Mutations in a minibinder against a WYL domain-containing protein

Target sequence, from a WYL domain-containing protein: MKKDDFIKQVDKCGDAIITYRSQNSRRLKYNVCTLDFDNKYIQSKRNRAKPSSNQVLLFCWDTDSYRLLTPANVTSIVPLSAILKNDRIT

Starting minibinder, 91 residues: SEAMAQLDAMQREMMRYLSPEVRKIVRPVFDRVRREVRRAAGSGRPMSFRALHRHFIAHIHDTMGDSADGIKVVSLAVLAHRRWRAKKAAQ

A model of the two together, with the target as the first chain:
């Protein structure tokens, strides 16, 4: 998908489950990610790497680390909250 | 311990959203992490919640791979971790 559309969709989710193909292994992978680097619950040091024109930097909650993703390899973006949508008993 | 109480709460919350079939797969993973938490505490180096969370997710990946059920379990673990951090910050 295009970089701008990827950023818009992830921002719309807030926290997103992102499924993508690994560039090297071609295996399907996923991460639970956010673009909100100022989130007070992020304890990892901010990554200093600057993304290339075809990359986006994200924080991944599942690995507790930053990762560079290539929007062209992304196959799915789903809001993290969607895993609760059918039955919410609190 | 704090880590053990957190692991118990995480298990209780997550199991509410899992089928009986998935619960059978996930319960042994919680038991394994519980043993790791006890071992670390006994060595005088108690496991942080950050480490506990990473260990659990790594074990789910080894057990369930990138299946739809595995993605759901990892996502629920992330939600539980964030809710726990929010509670701790409010203290």
């Amino acid at each position: 998908m295009k970089k701008d559309d990827f950023i818009k969709q992830v921002d719309k989710c807030g926290d997103a489950i992102i499924t993508y193909r690994s560039q090297n292994s071609r295996r399907l992978k996923y991460n639970v990610c956010t673009l909100d680097f100022d989130n007070k619950y992020i304890q990892s040091k901010r990554n200093r790497a600057k993304p290339s024109s075809n990359q986006v930097l994200l924080f991944c909650w599942d690995t507790d680390s930053y990762r560079l993703l290539t929007p062209a390899n992304v196959t799915s973006i789903v809001p993290l909250s969607a895993i609760l949508k059918n039955d919410r008993i609190t | 311990s704090e880590a053990m109480a957190q692991l118990d709460a995480m298990q209780r919350e997550m199991m509410r959203y899992l089928s009986p079939e998935v619960r059978k797969i996930v319960r042994p993973v919680f038991d394994r992490v519980r043993r790791e938490v006890r071992r670390a505490a006994g060595s005088g180096r108690p496991m942080s919640f950050r480490a506990l969370h990473r260990h659990f997710i790594a074990h789910i990946h080894d057990t369930m791979g990138d299946s739809a059920d595995g993605i759901k379990v990892v996502s629920l673990a992330v939600l539980a971790h964030r809710r726990w951090r929010a509670k701790k910050a409010a203290q």

The site combined strand residues Y30, V32 and D64, loops bearing Y41 to S44 and W61 to T63, and a helix presenting L80, I83 and L84. The binder met it mainly through its third and fourth helices. All structures and binding changes described here were computed, and none was observed experimentally.

Round 1 changed V to Y at position 78, in binder helix 4, where valine sat against target V32, W61 and D62. Once this mutation was made, the binder was predicted to grip far more loosely than the starting design, which was retained. No reliable bound structure emerged. The aromatic ring was probably too large for the space that valine filled.

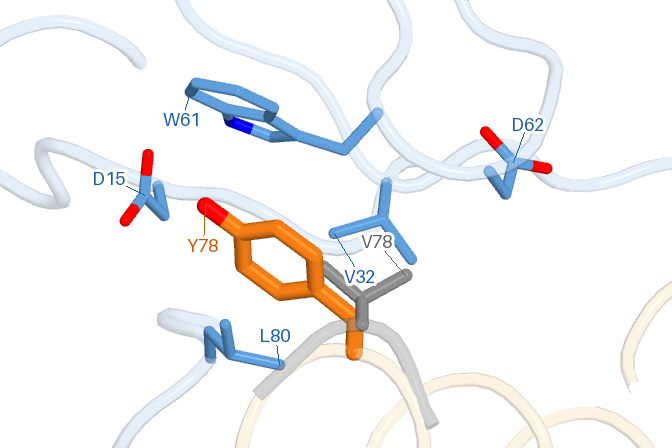
V to Y at position 78, with the old side chain gray, the new one orange, and target D15, V32, W61, D62 and L80 blue. Throughout, dashed lines are the polar contacts of just the one model drawn; the discussion ignores those that don't recur across predictions.

Round 2 changed R to K at position 16, in helix 1, where arginine grazed target I89. With lysine, the modelled grip was about the same, and the mutation was not kept. K16 brushed target R88 and I89, so both the charge and the marginal contact persisted.

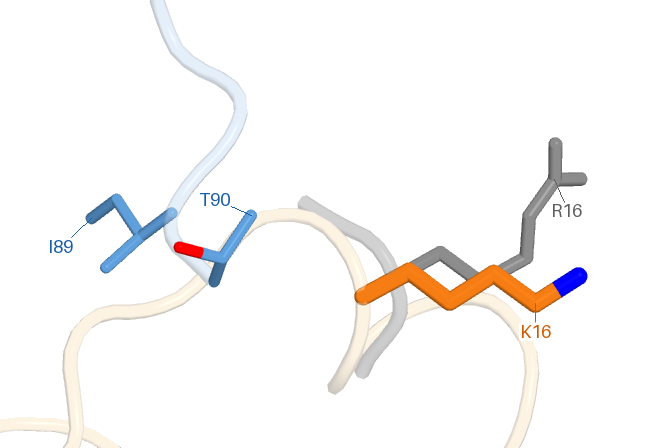
R to K at position 16, with target I89 and T90.

Round 3 combined R to F at position 50, G to R at position 65 and D to E at position 66. In binder helix 3, R50 hydrogen-bonded to target S44 and formed a salt bridge with target D64. In the following loop, G65 grazed target Y30 and D66 rested on it. The prediction for binding was unfavorable, and the set was dropped. F50 lay against target D64, R65 scarcely reached target Y30, and E66 paired with target R27. A bulky nonpolar ring beside a carboxylate may have been costly, as may the lost packing on target Y30, but no mutation was isolated.

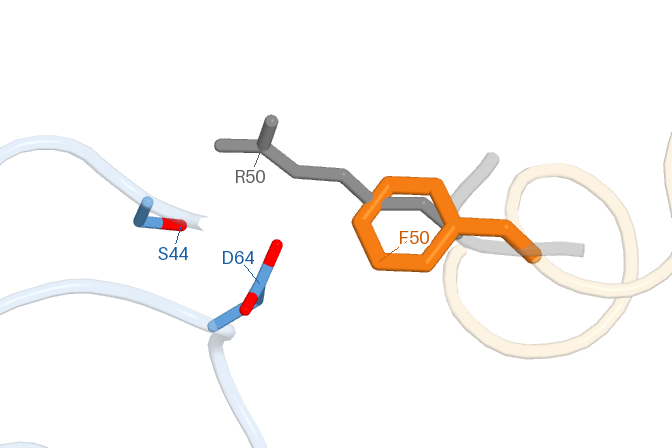
R to F at position 50, with target S44 and D64.

Round 4 changed L to M at position 76, in helix 4, where leucine contacted target I83. Adding this to the best design so far left its predicted grip essentially unchanged, and leucine stayed. M76 met target L84 instead, while binder L79 lost target I83, apparently an even exchange of hydrophobic contacts.

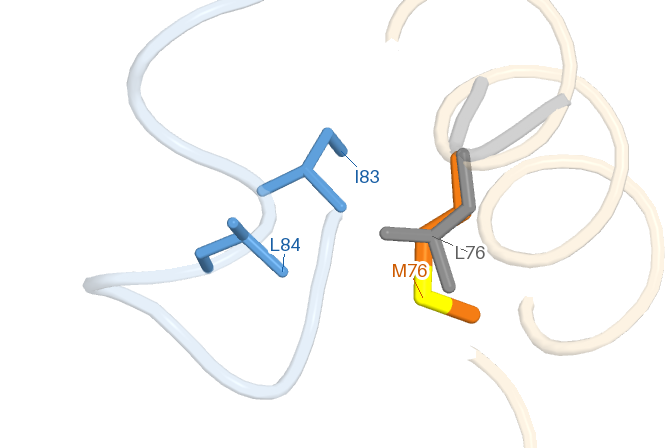
L to M at position 76, with target I83 and L84.

Round 5 changed I to T at position 57, in helix 3, where isoleucine lay against target D62. Once it was made, the binder was predicted to grip more tightly, and this became the best design so far. T57 kept the contact and hydrogen-bonded to the backbone of target D62. Binder H53 gained a hydrogen bond to the backbone of target W61, binder H61 gained one to target D62, and binder R54 reached target T63, although binder L79 lost target I83. The smaller side chain may have let helix 3 settle against this target loop.

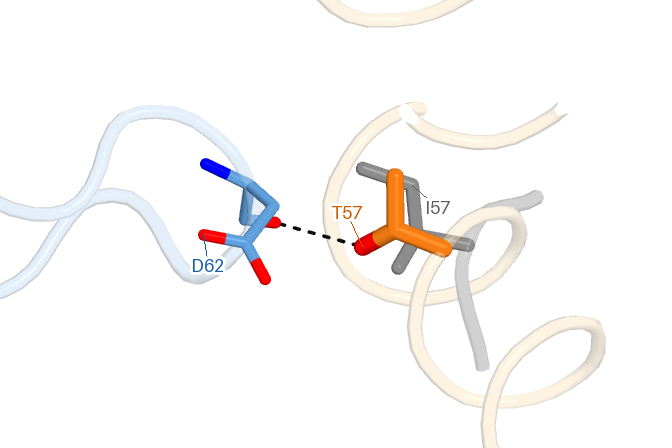
I to T at position 57, with target D62.

Round 6 changed F to L at position 56, a helix 3 residue without stable target contact. With leucine, the binder was expected to grip about as well, and the mutation was set aside. L56 also stayed clear of the target, which probably limited its effect. Elsewhere, binder L79 regained target I83, R54 lost target T63, and R85 lost a salt bridge to target D64.

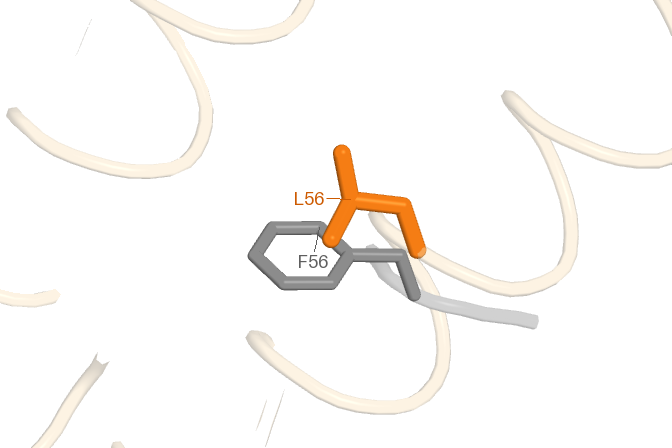
F to L at position 56, with no target residue near enough to draw.

Round 7 paired V to I at position 29 with D to A at position 66. Binder V29, in helix 2, had no lasting target contact, while loop residue D66 now rested on target L28. The computed effect on binding was favorable, and both mutations were carried forward. I29 remained off the interface, whereas A66 touched target L28 and Y30. Binder Y17 gained target R88, and H53 lost its bond to target W61. A small uncharged residue plausibly suited this leucine and tyrosine surface better than aspartate, though I29 may also have contributed.

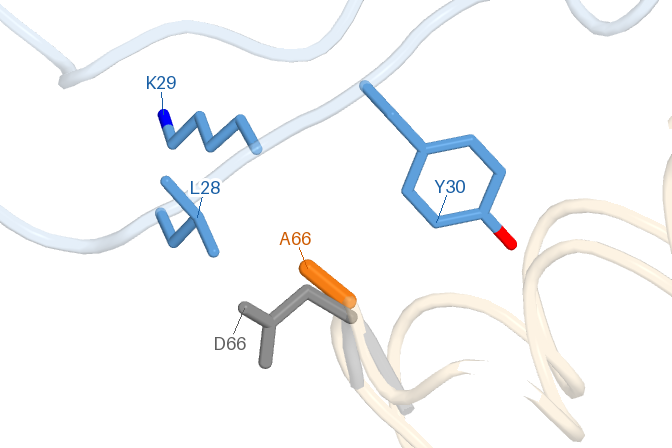
D to A at position 66, with target L28, K29 and Y30.

Round 8 changed R to E at position 83, in helix 4, where arginine only skimmed target L84. Grafting this onto the best design so far left the modelled grip about the same, and it was not adopted. E83 made no persistent target contact, suggesting that the position was too peripheral for its charge to matter.

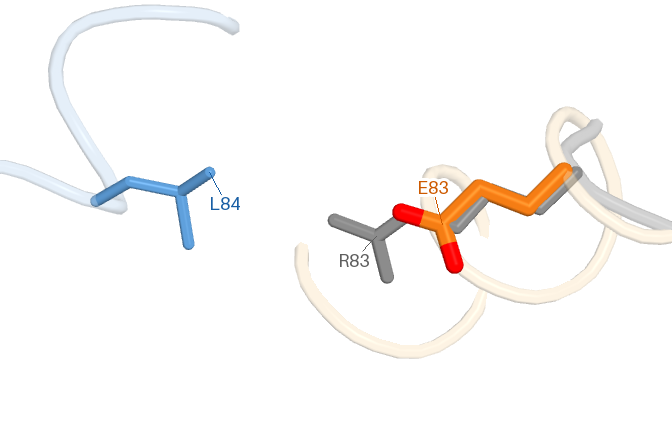
R to E at position 83, with target L84.

Round 9 combined R to Y at position 54 with S to M at position 75. R54, in helix 3, touched target T63 and formed a salt bridge with target D64, while S75, in helix 4, lay against target I83. Once both were made, the binder was predicted to grip far more loosely, and the pair was discarded. Y54 kept only target T63, and M75 contacted target L80, I83 and L84. Binder R50 and H53 gained hydrogen bonds to the target backbone, but Y17 lost target R88 and K72 lost target I83. Methionine may have crowded the target helix, or removing a positive charge near target D64 may have hurt.

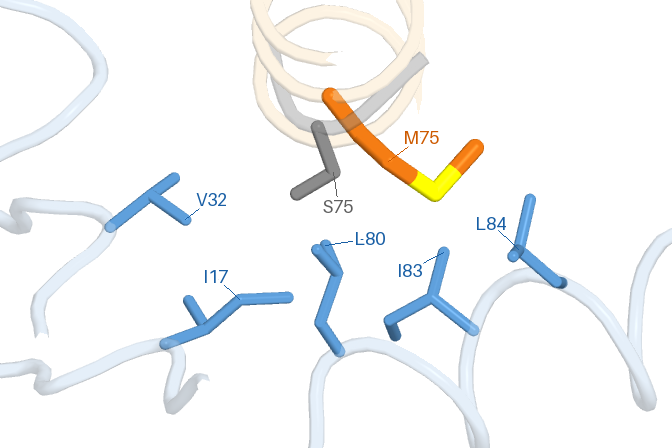
S to M at position 75, with target I17, V32, L80, I83 and L84.

Round 10 changed R to P at position 16, F to S at position 49 and R to L at position 85. Binder R16 lay near the like charge of target R88, and F49, in helix 3, had no stable target contact. R85, in helix 4, touched and hydrogen-bonded to target Y41 and Q43 and formed a salt bridge with target D64. With these mutations, the binder was predicted to grip better, and all three were kept. P16 rested on target R88, and its backbone hydrogen-bonded to that of target I89. S49 stayed off the interface, L85 retained only packing against target Y41, and H53 regained its bond to target W61. Relief of repulsion at position 16 was a plausible cause, though it was not isolated.

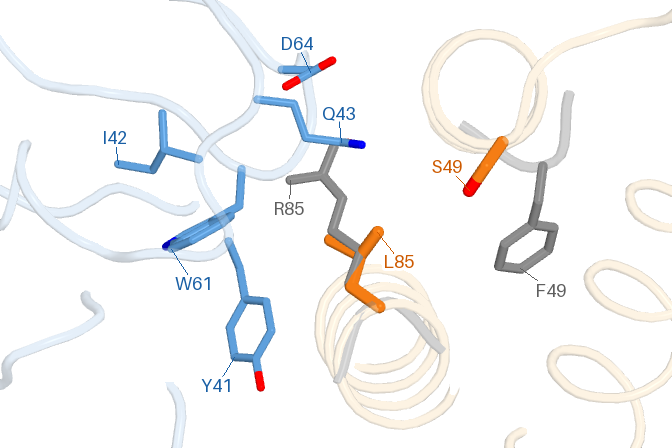
R to L at position 85 and F to S at position 49, with target Y41, I42, Q43, W61 and D64.

Round 11 changed L to R at position 85, reverting the leucine that lay against target Y41. The predicted effect on binding was neutral, so leucine remained. R85 recovered its hydrogen bonds to target Q43 and the Y41 backbone and its salt bridge to target D64, while binder R82 lost target W61. These polar bonds may have barely repaid the cost of shedding water. The preceding gain therefore probably came from P16, S49 or both.

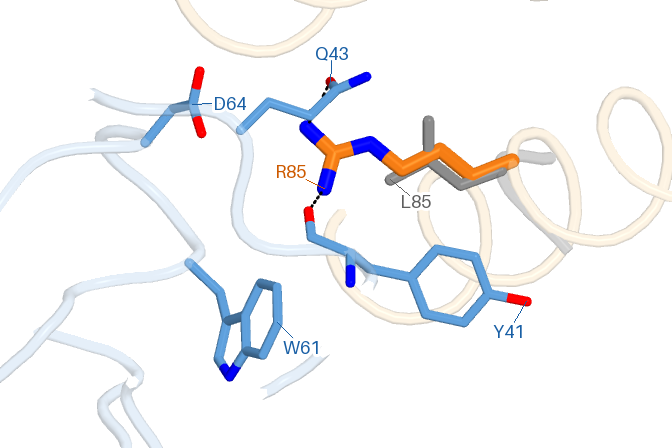
L to R at position 85, with target Y41, Q43, W61 and D64.

Round 12 changed L to I at position 79, in helix 4, where leucine contacted target L80 and L84. Introducing it left the computed grip much as it was, and it was not kept. I79 held both contacts and added target I83, suggesting that either aliphatic shape suited this hydrophobic face.

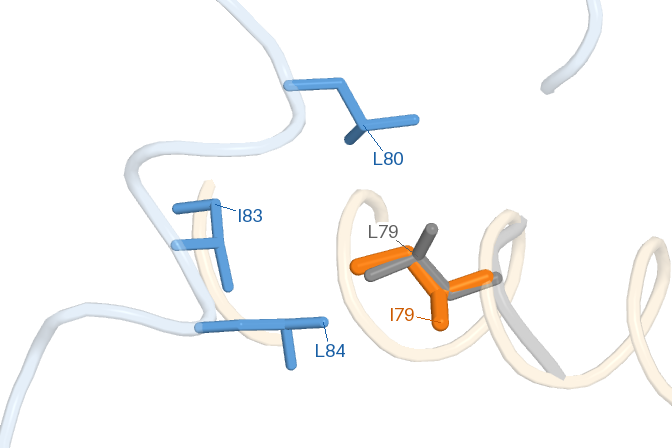
L to I at position 79, with target L80, I83 and L84.

Round 13 changed T to V at position 57, where threonine touched target D62 and hydrogen-bonded to its backbone. Once it was made, the binder was expected to grip about as tightly as the best design so far, and threonine stayed. V57 preserved the packing without the bond. Since valine and threonine are similar in shape, the earlier advantage over isoleucine probably owed more to size than to the hydroxyl.

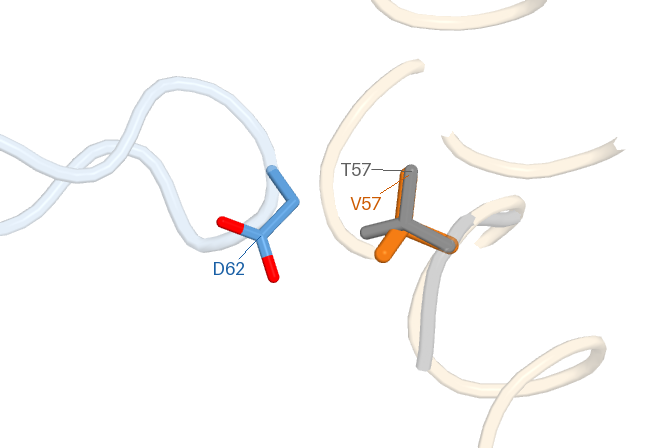
T to V at position 57, with target D62.

Round 14 combined R to L at position 50, G to M at position 65 and I to F at position 71. Binder R50 engaged target Q43, S44 and D64, G65 grazed target Y30, and I71, in helix 4, sat against that same ring. With these mutations, the modelled grip was far worse, and the set was dropped. The binder could not be placed reliably, so no contacts were available to explain the loss. Crowding around target Y30 was one possibility, and leucine in a polar patch another.

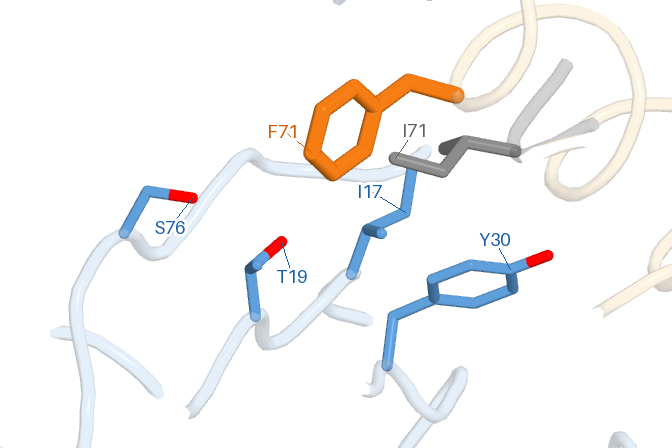
I to F at position 71, with target I17, T19, Y30 and S76.

Round 15 changed L to F at position 18, R to K at position 54 and L to I at position 76. Binder loop residue L18 brushed target I89, R54 formed a salt bridge with target D64, and L76 touched target I83. The prediction for binding was neutral, and none was retained. F18 remained marginal, K54 lay against target T63 and D64 without the salt bridge, and I76 shifted to target L84. Binder R50 exchanged its hydrogen bond to target S44 for bonds to target Q43 and the Y41 backbone. Preserving charge and hydrophobic character probably made the set tolerable.

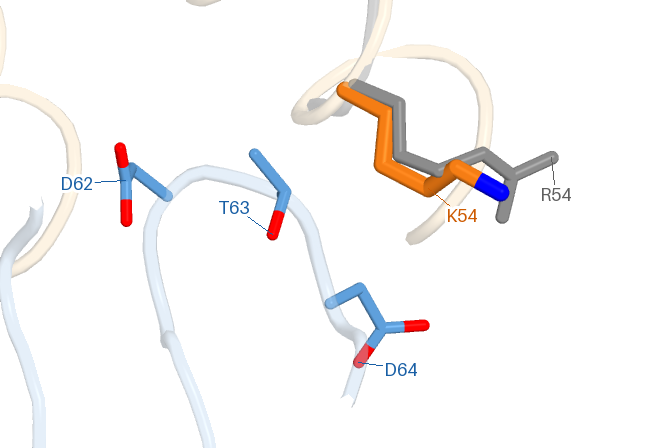
R to K at position 54, with target D62, T63 and D64.

Round 16 changed R to S at position 50, where arginine touched target Q43, hydrogen-bonded to target S44 and paired with target D64. Grafting serine onto the best design so far left its predicted grip about the same, and arginine was kept. S50 made only a hydrogen bond to target D64, suggesting that a small polar residue sufficed.

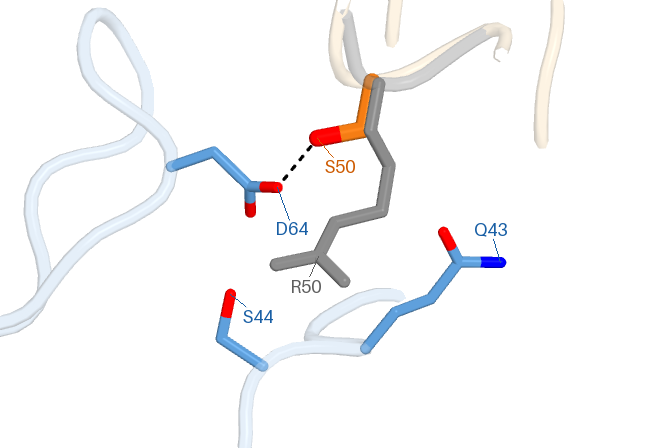
R to S at position 50, with target Q43, S44 and D64.

The best design overall came from round 10 and was predicted to bind far better than the start. It carried P16, I29, S49, T57, A66 and L85.

Its sequence was: SEAMAQLDAMQREMMPYLSPEVRKIVRPIFDRVRREVRRAAGSGRPMSSRALHRHFTAHIHDTMGASADGIKVVSLAVLAHRRWLAKKAAQ

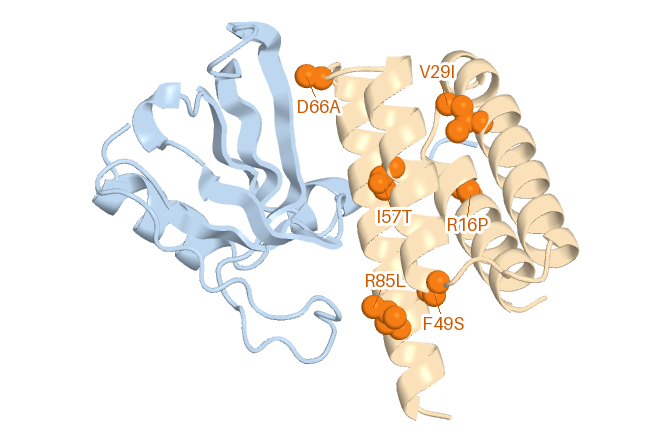
The final complex, with the target pale blue, the binder pale orange, and side chains that differ from the start as orange spheres.

Overall, the predictions favored a binder whose helix 4 laid compact side chains on the target: I71 and V74 against target Y30, S75 against target I83, and V78 against target V32, W61 and D62. Binder positions 76 and 79 accepted similar hydrophobic residues along the target helix, and position 85 accepted leucine or arginine beside target Y41. Binder R82 paired with target D15 but was never varied. On helix 3, the predictions favored threonine or valine at position 57 and were compatible with a positive residue at 54 and a polar one at 50, both near target D64. Alanine at 66, against target L28 and Y30, and proline at 16, beside target R88, belonged to favorable combinations, although neither was tested alone.

The clearest thing to avoid was a large ring such as tyrosine at position 78. The predictions also disfavored combinations that placed nonpolar bulk at 50 while enlarging residues near target Y30, or that paired tyrosine at 54 with methionine at 75. Additional hydrogen bonds and salt bridges did not by themselves ensure tighter predicted binding.